A binder to this ribosomal protein N-acetylase, an acetyltransferase from Cyanobacteriota, faced a surface on which aromatic and aliphatic side chains lay among charged ones. The chemical problem was to cover the nonpolar groups without leaving their polar neighbours deprived of both water and a partner.

The target sequence was: MKLDVRDGFYLSSIRKNDRAAYLDHLNDKSISDTIPLMPYPYTESMADWWIQRRIDFLNRNQLEISFALRNSKGYLIGSMGVDDLSLGETHRAEVGYWLAPAYRGQGLITDALGVFIQYAFNYLELTRLTAHTLDFNQASARVLEKNKFTLEGCLRQHTKTRNGLFDVLAWGLLNSD

The starting minibinder, of 72 residues, was: SAQERFDNLMRYHRKQMKEVKLEGQEEEDDEQMVRILLEHFDEEELEALLSNARSPRSRRLLEAALERARRR

Backbone model:
Amino acid sequence: MKLDVRDGFYLSSIRKNDRAAYLDHLNDKSISDTIPLMPYPYTESMADWWIQRRIDFLNRNQLEISFALRNSKGYLIGSMGVDDLSLGETHRAEVGYWLAPAYRGQGLITDALGVFIQYAFNYLELTRLTAHTLDFNQASARVLEKNKFTLEGCLRQHTKTRNGLFDVLAWGLLNSD
Amino acid sequence: SAQERFDNLMRYHRKQMKEVKLEGQEEEDDEQMVRILLEHFDEEELEALLSNARSPRSRRLLEAALERARRR
Repeated sequence: MKLDVRDGFYLSSIRKNDRAAYLDHLNDKSISDTIPLMPYPYTESMADWWIQRRIDFLNRNQLEISFALRNSKGYLIGSMGVDDLSLGETHRAEVGYWLAPAYRGQGLITDALGVFIQYAFNYLELTRLTAHTLDFNQASARVLEKNKFTLEGCLRQHTKTRNGLFDVLAWGLLNSD
Repeated sequence: SAQERFDNLMRYHRKQMKEVKLEGQEEEDDEQMVRILLEHFDEEELEALLSNARSPRSRRLLEAALERARRR
């Protein structure tokens, strides 16, 4: 599946040959330090397990829940998807995303999230999306605000990274918003 | 410490299993966790972790990883 974003950037299905890109990006601390519980180093077996689990979910359920964000040459430069989706039981899911530093500062992840939100409401038939941001991650908070997420709370010392315990901001978006 | 790194890996692994639920994948998930343990810990660290293992699952995973480490 392919969802166009802008200027040749697009969201598409995760592939086994994306392994090398995941290893490169998730060992970049500017990315991994923003992901709760992310182990370091990020290893081949971790990438393989994560990729295969998403491929298996798609094949079993015929439901695309995780996308690679790609540049015009098809290289994986980011990730976007939903978690906590239980088939037939949930109206909501948690969105997560990251973008390689070289592509930041141009509104790309904001636009990609906007495209993904329409997919989640229309194809996944969700009525509510949630998101969590580490308190120091102002860029991610801004992305959510631009996509009309409402700040719903602050969860004090909610998560752990390599650098310690951090507060987490909780965000929500309704399809009716 | 090795124990702190192990505890974090086990939490990460559990979180990933909950985020995308696939029934009937327990053996495959355990096999991948064993490979991850071998990428993060040497034989001496695995022995120490096994001596402190508190759950049957942790013990099983560490025993499998240690067996493979000793064959290298």

All structures and effects described here were predicted, and none was measured. Each design was made from the best one so far, termed the parent sequence, and mutations always refer to the binder.

The first design, K21Y+I36F, changed a loop lysine that grazed the target and a second-helix isoleucine resting on target S45 and M46. Set against the parent sequence, its predicted binding was far inferior. F36 additionally reached target W49, Y21 found no stable partner, and the binder loop lost contacts with target R53, suggesting a shifted fit.

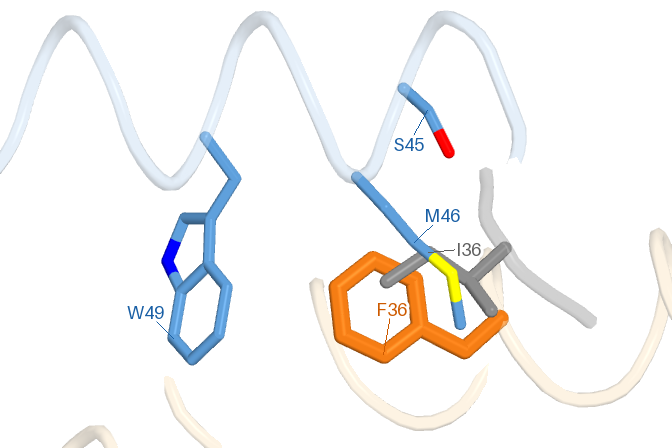
I36F beside target S45, M46 and W49, with the old side chain gray, the new one orange and target residues blue. Throughout, dashed lines are the polar contacts of just the one model drawn; the discussion ignores those that don't recur across predictions.

E19D+R35E shortened a first-helix glutamate that formed a salt bridge with target R54 and a backbone hydrogen bond with target D84, and reversed a peripheral charge near target S45. Modelled association seemed to deteriorate sharply. D19 paired with target R53 and R54 but lost the backbone bond, perhaps because the shorter side chain drew the helix out of position.

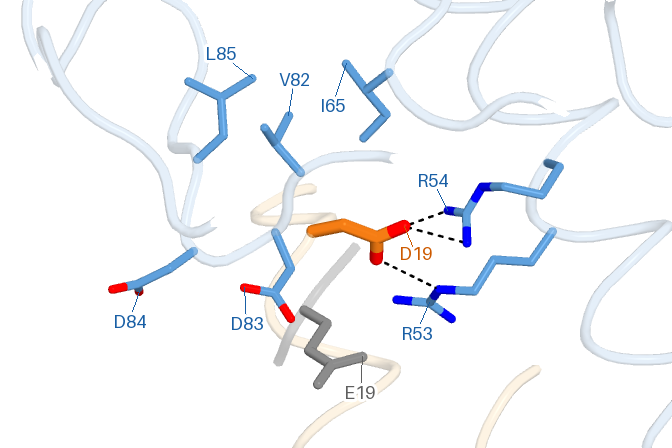
E19D among target R53, R54, D83 and D84.

Q25M+D29N replaced a loosely engaged loop glutamine and a second-helix aspartate that bonded to target W49 and R53. The pair was predicted to be detrimental to binding. M25 made no lasting contact, while neutral N29 kept the hydrogen bond to target W49 but lost the salt bridge, a plausible source of the cost.

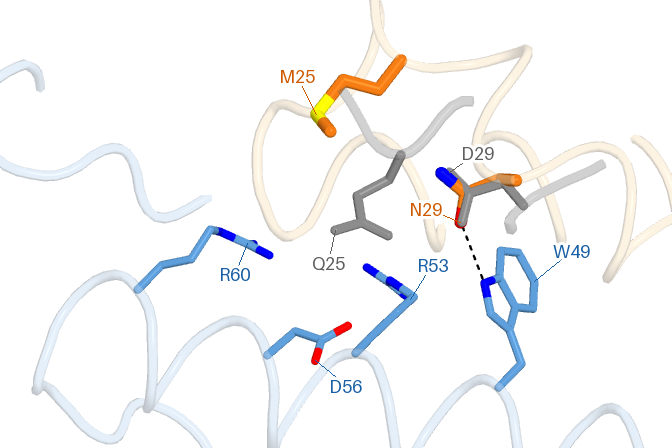
D29N and Q25M with target W49, R53, D56 and R60.

L9F+E19D enlarged a first-helix leucine lying on target P39 and again shortened the partner of target R54. Introducing them greatly decreased computed affinity. The binder could not be placed reliably, so no contacts explained the loss.

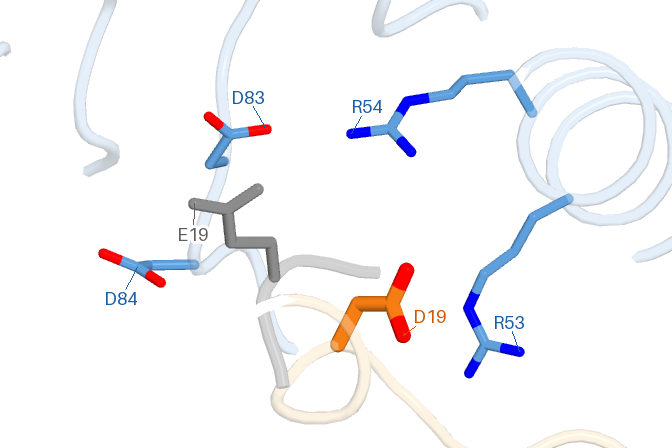
E19D, superimposed on the parent pose, near target R53, R54, D83 and D84.

Q16E+M17K put charges at two first-helix positions that lay against target W49, with Q16 also hydrogen-bonded to target W50 and R54. Expected affinity was much diminished versus the parent sequence. No dependable pose emerged, although desolvating two charges beside tryptophans may have been costly.

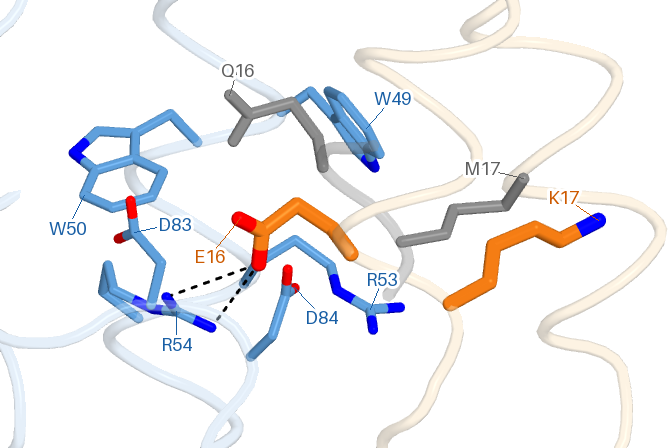
Q16E and M17K with target W49, W50, R53 and R54.

Y12K+Q25T exchanged the first-helix tyrosine covering target M38 and P39, and the glutamine skirting target R53, D56 and R60. Predicted binding proved greatly inferior to that of the parent sequence. The pose was uncertain, but lysine was probably a poor substitute for a ring on a nonpolar patch.

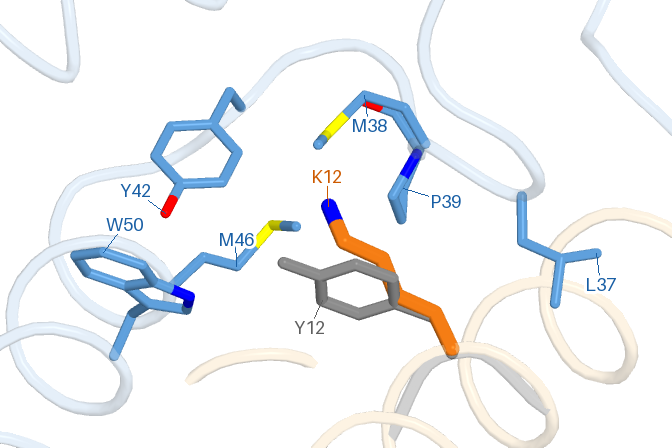
Y12K, superimposed on the parent pose, near target L37, M38 and P39.

L22A+H40M truncated a loop leucine nestled among target R53, D56, F57 and R60, and replaced a second-helix histidine hydrogen-bonded to the backbone of target P41. Association appeared to weaken greatly in the model. A22 lost steady contact and M40 retained only target M46, so either change could have loosened the interface.

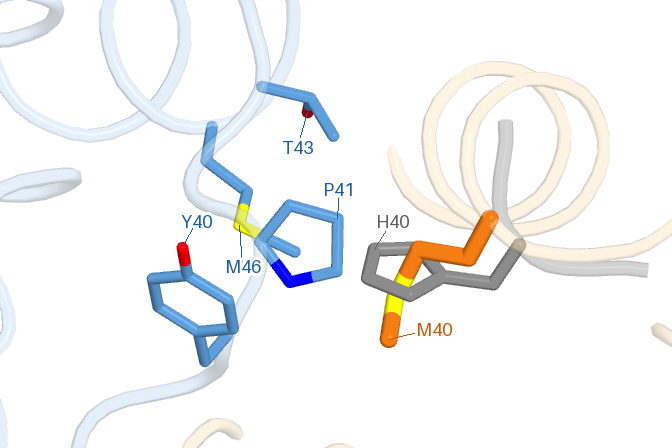
H40M beside target Y40, P41, T43 and M46.

N8D+R35K altered an asparagine that brushed target L37 and P39 and an arginine that brushed target S45. The combination was predicted to be neutral for binding and was not kept. Both new residues stayed marginal, which probably explained the tolerance.

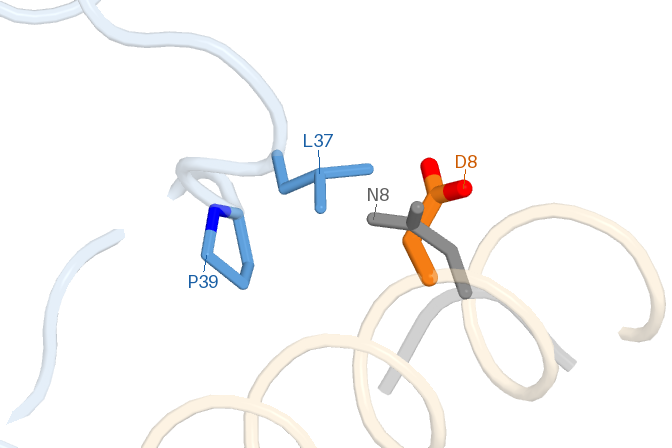
N8D near target L37 and P39.

Y12W+L22E enlarged the ring on target M38 and P39 and put a charge in place of the leucine beside target D56 and F57. These mutations decreased predicted affinity. W12 exchanged target M38 for M46 and W49, while E22 disengaged, possibly repelled by target D56.

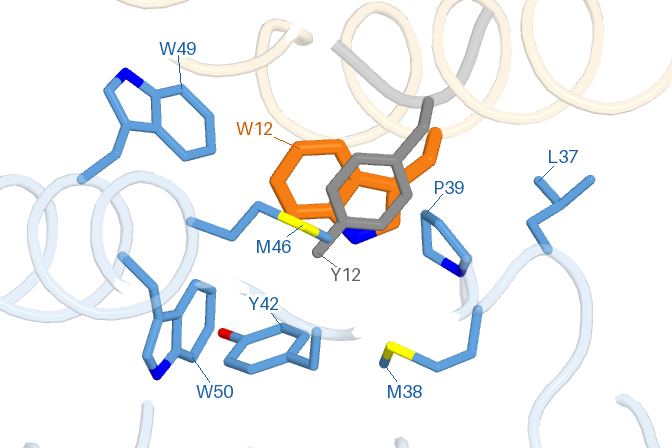
Y12W among target M38, P39, M46 and W49.

Y12F+E23L removed the hydroxyl of the same tyrosine and replaced a loop glutamate whose backbone bonded to target R60. Computed affinity fell far below that of the parent sequence. Without a trustworthy pose, the cause remained unresolved.

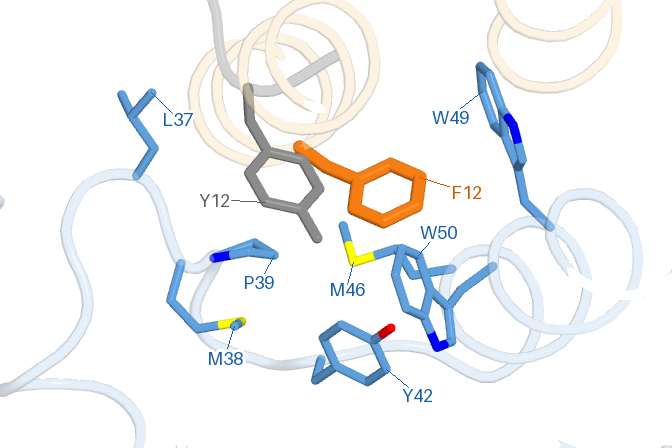
Y12F with target L37, M38, P39 and Y42.

N8H+Q32M changed the first-helix asparagine at the edge of target L37 and a second-helix glutamine lying on target W49. Compared with the parent sequence, its predicted binding was superior, and both mutations were carried forward. H8 packed against target L37 and hydrogen-bonded to its backbone, while M32 spread across target S45, D48 and W49. Either the added bond or the broader packing could have supplied the gain.

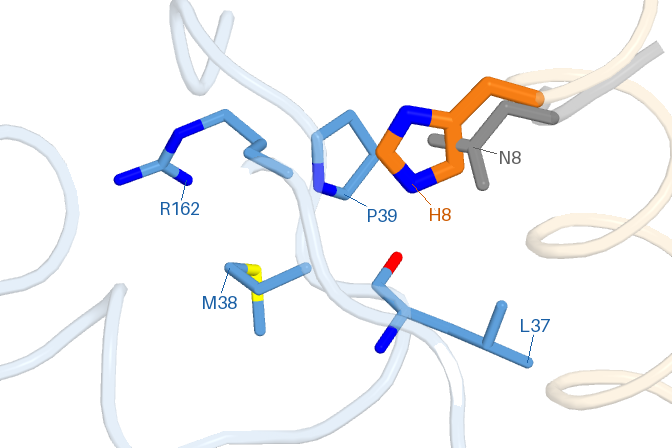
N8H beside target L37, M38, P39 and R162.

L22K+E39Y replaced the leucine against target F57 and a second-helix glutamate hydrogen-bonded to target T43 and S45. Modelled association seemed to deteriorate severely, and no reliable pose was obtained. Lysine may have been repelled by the nearby target arginines, and tyrosine was unlikely to reproduce the carboxylate's bonds.

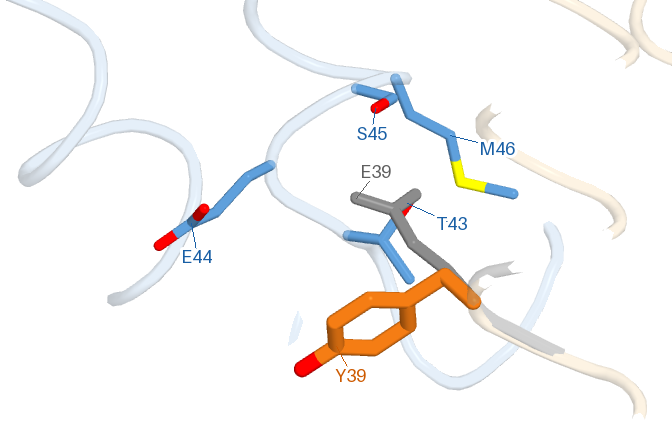
E39Y, superimposed on the parent pose, near target T43, E44, S45 and M46.

M32R+H40M exchanged the methionine spanning target S45, D48 and W49 and the histidine bonded to target P41. It was predicted to be highly detrimental to binding. R32 kept only target W49 and M40 scarcely reached the surface, suggesting that the second helix had lost part of its support.

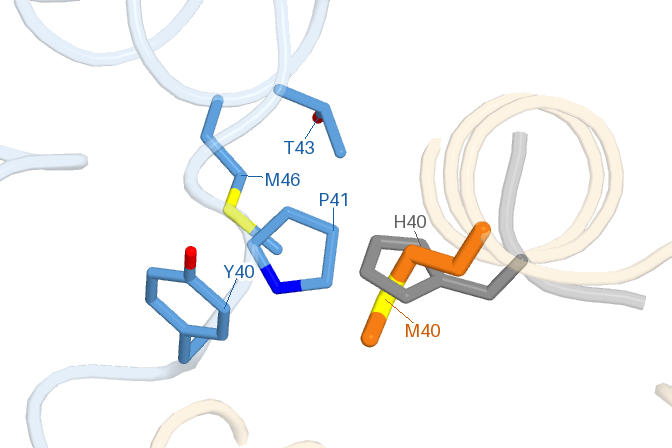
H40M with target Y40, P41, T43 and M46.

E23P+Q25R altered the loop glutamate whose backbone met target R60 and the glutamine skimming target D56 and R60. Introducing them increased predicted affinity, and this design became the parent sequence. P23 preserved the backbone bond, while R25 formed a salt bridge with target D56 and a hydrogen bond with target Q52, despite lying near target R53. The ion pair, a stiffer loop, or both may have helped.

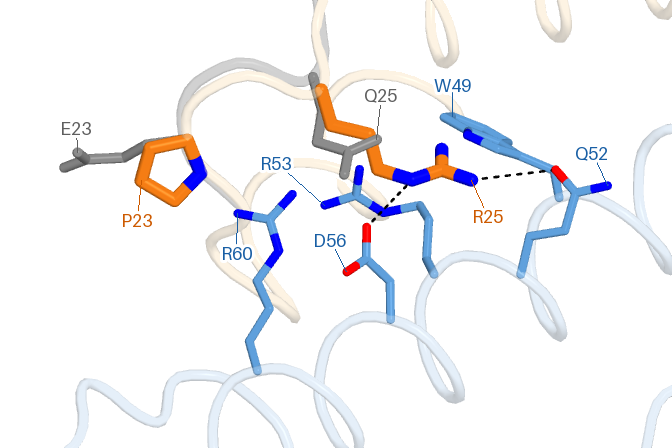
Q25R and E23P with target Q52, R53, D56 and R60.

H13Y+M17L changed a first-helix histidine resting on target W49 and a methionine now only grazing target W49 and R53. Expected affinity was retained, and the parent sequence stood. Both replacements behaved like their predecessors. Binder R25 lost its bond to target Q52, suggesting that this bond contributed little.

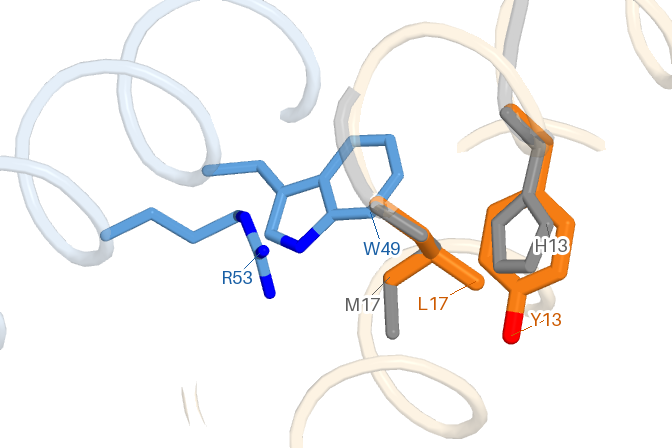
M17L and H13Y near target W49 and R53.

Y12W+L22F enlarged the tyrosine, now on target P39 and W49, and the leucine among target R53, D56, F57 and R60. Against the parent sequence, computed binding was found to be far inferior. W12 added target M46 and F22 kept the leucine's partners, so their contacts did not explain the loss, although crowding was possible.

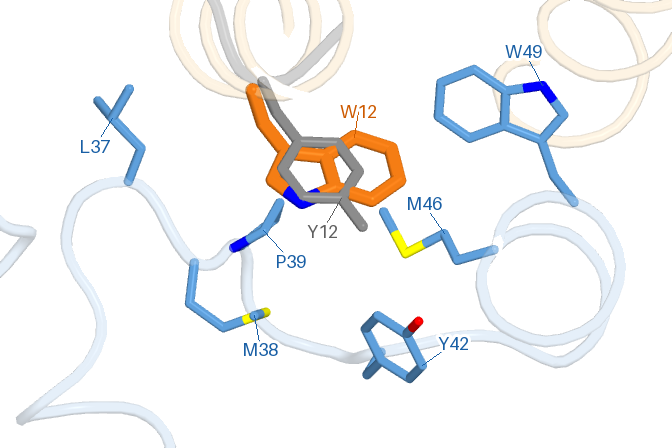
Y12W beside target M38, P39, M46 and W49.

The best design overall therefore carried N8H+E23P+Q25R+M32 in place of Q32, and it was predicted to bind far better than the starting minibinder, with a confidently modelled interface.

Its sequence was: SAQERFDHLMRYHRKQMKEVKLPGREEEDDEMMVRILLEHFDEEELEALLSNARSPRSRRLLEAALERARRR

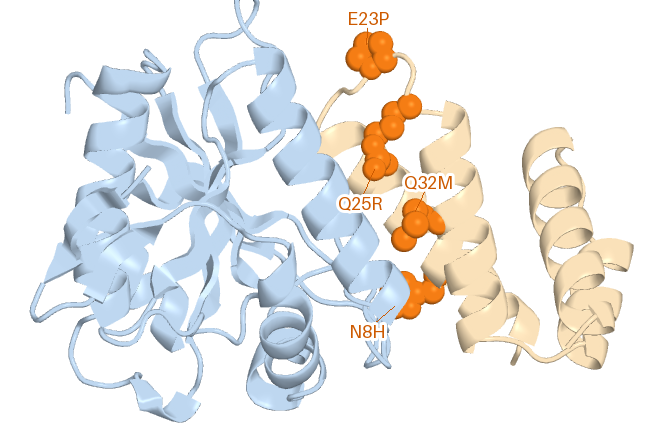
The final complex, with the target pale blue, the binder pale orange and side chains differing from the start as orange spheres.

Taken together, the predictions favored a binder that enclosed target W49 from both helices, using Y12, H13 and Q16 on the first and D29, M32 and I36 on the second, while a medium-sized aliphatic residue, L22, lay against target F57 and its neighbouring arginines. Around this packing they favored polar groups of suitable reach and charge: glutamate at 19 for target R54, aspartate at 29 for target R53, glutamate at 39 for target T43 and S45, and arginine at 25, accompanied by proline at 23, for target D56. Histidines at 8 and 40 supplied hydrogen bonds to the target's loop backbone.

The predictions disfavored designs that shrank, charged or enlarged binder L22, replaced Y12, shortened E19, exchanged H40 for methionine, or added charge at positions 16, 17 and 32. They tolerated conservative changes at 13, 17 and 35. Because every mutation was tested with a partner, these preferences for individual positions remained inferences.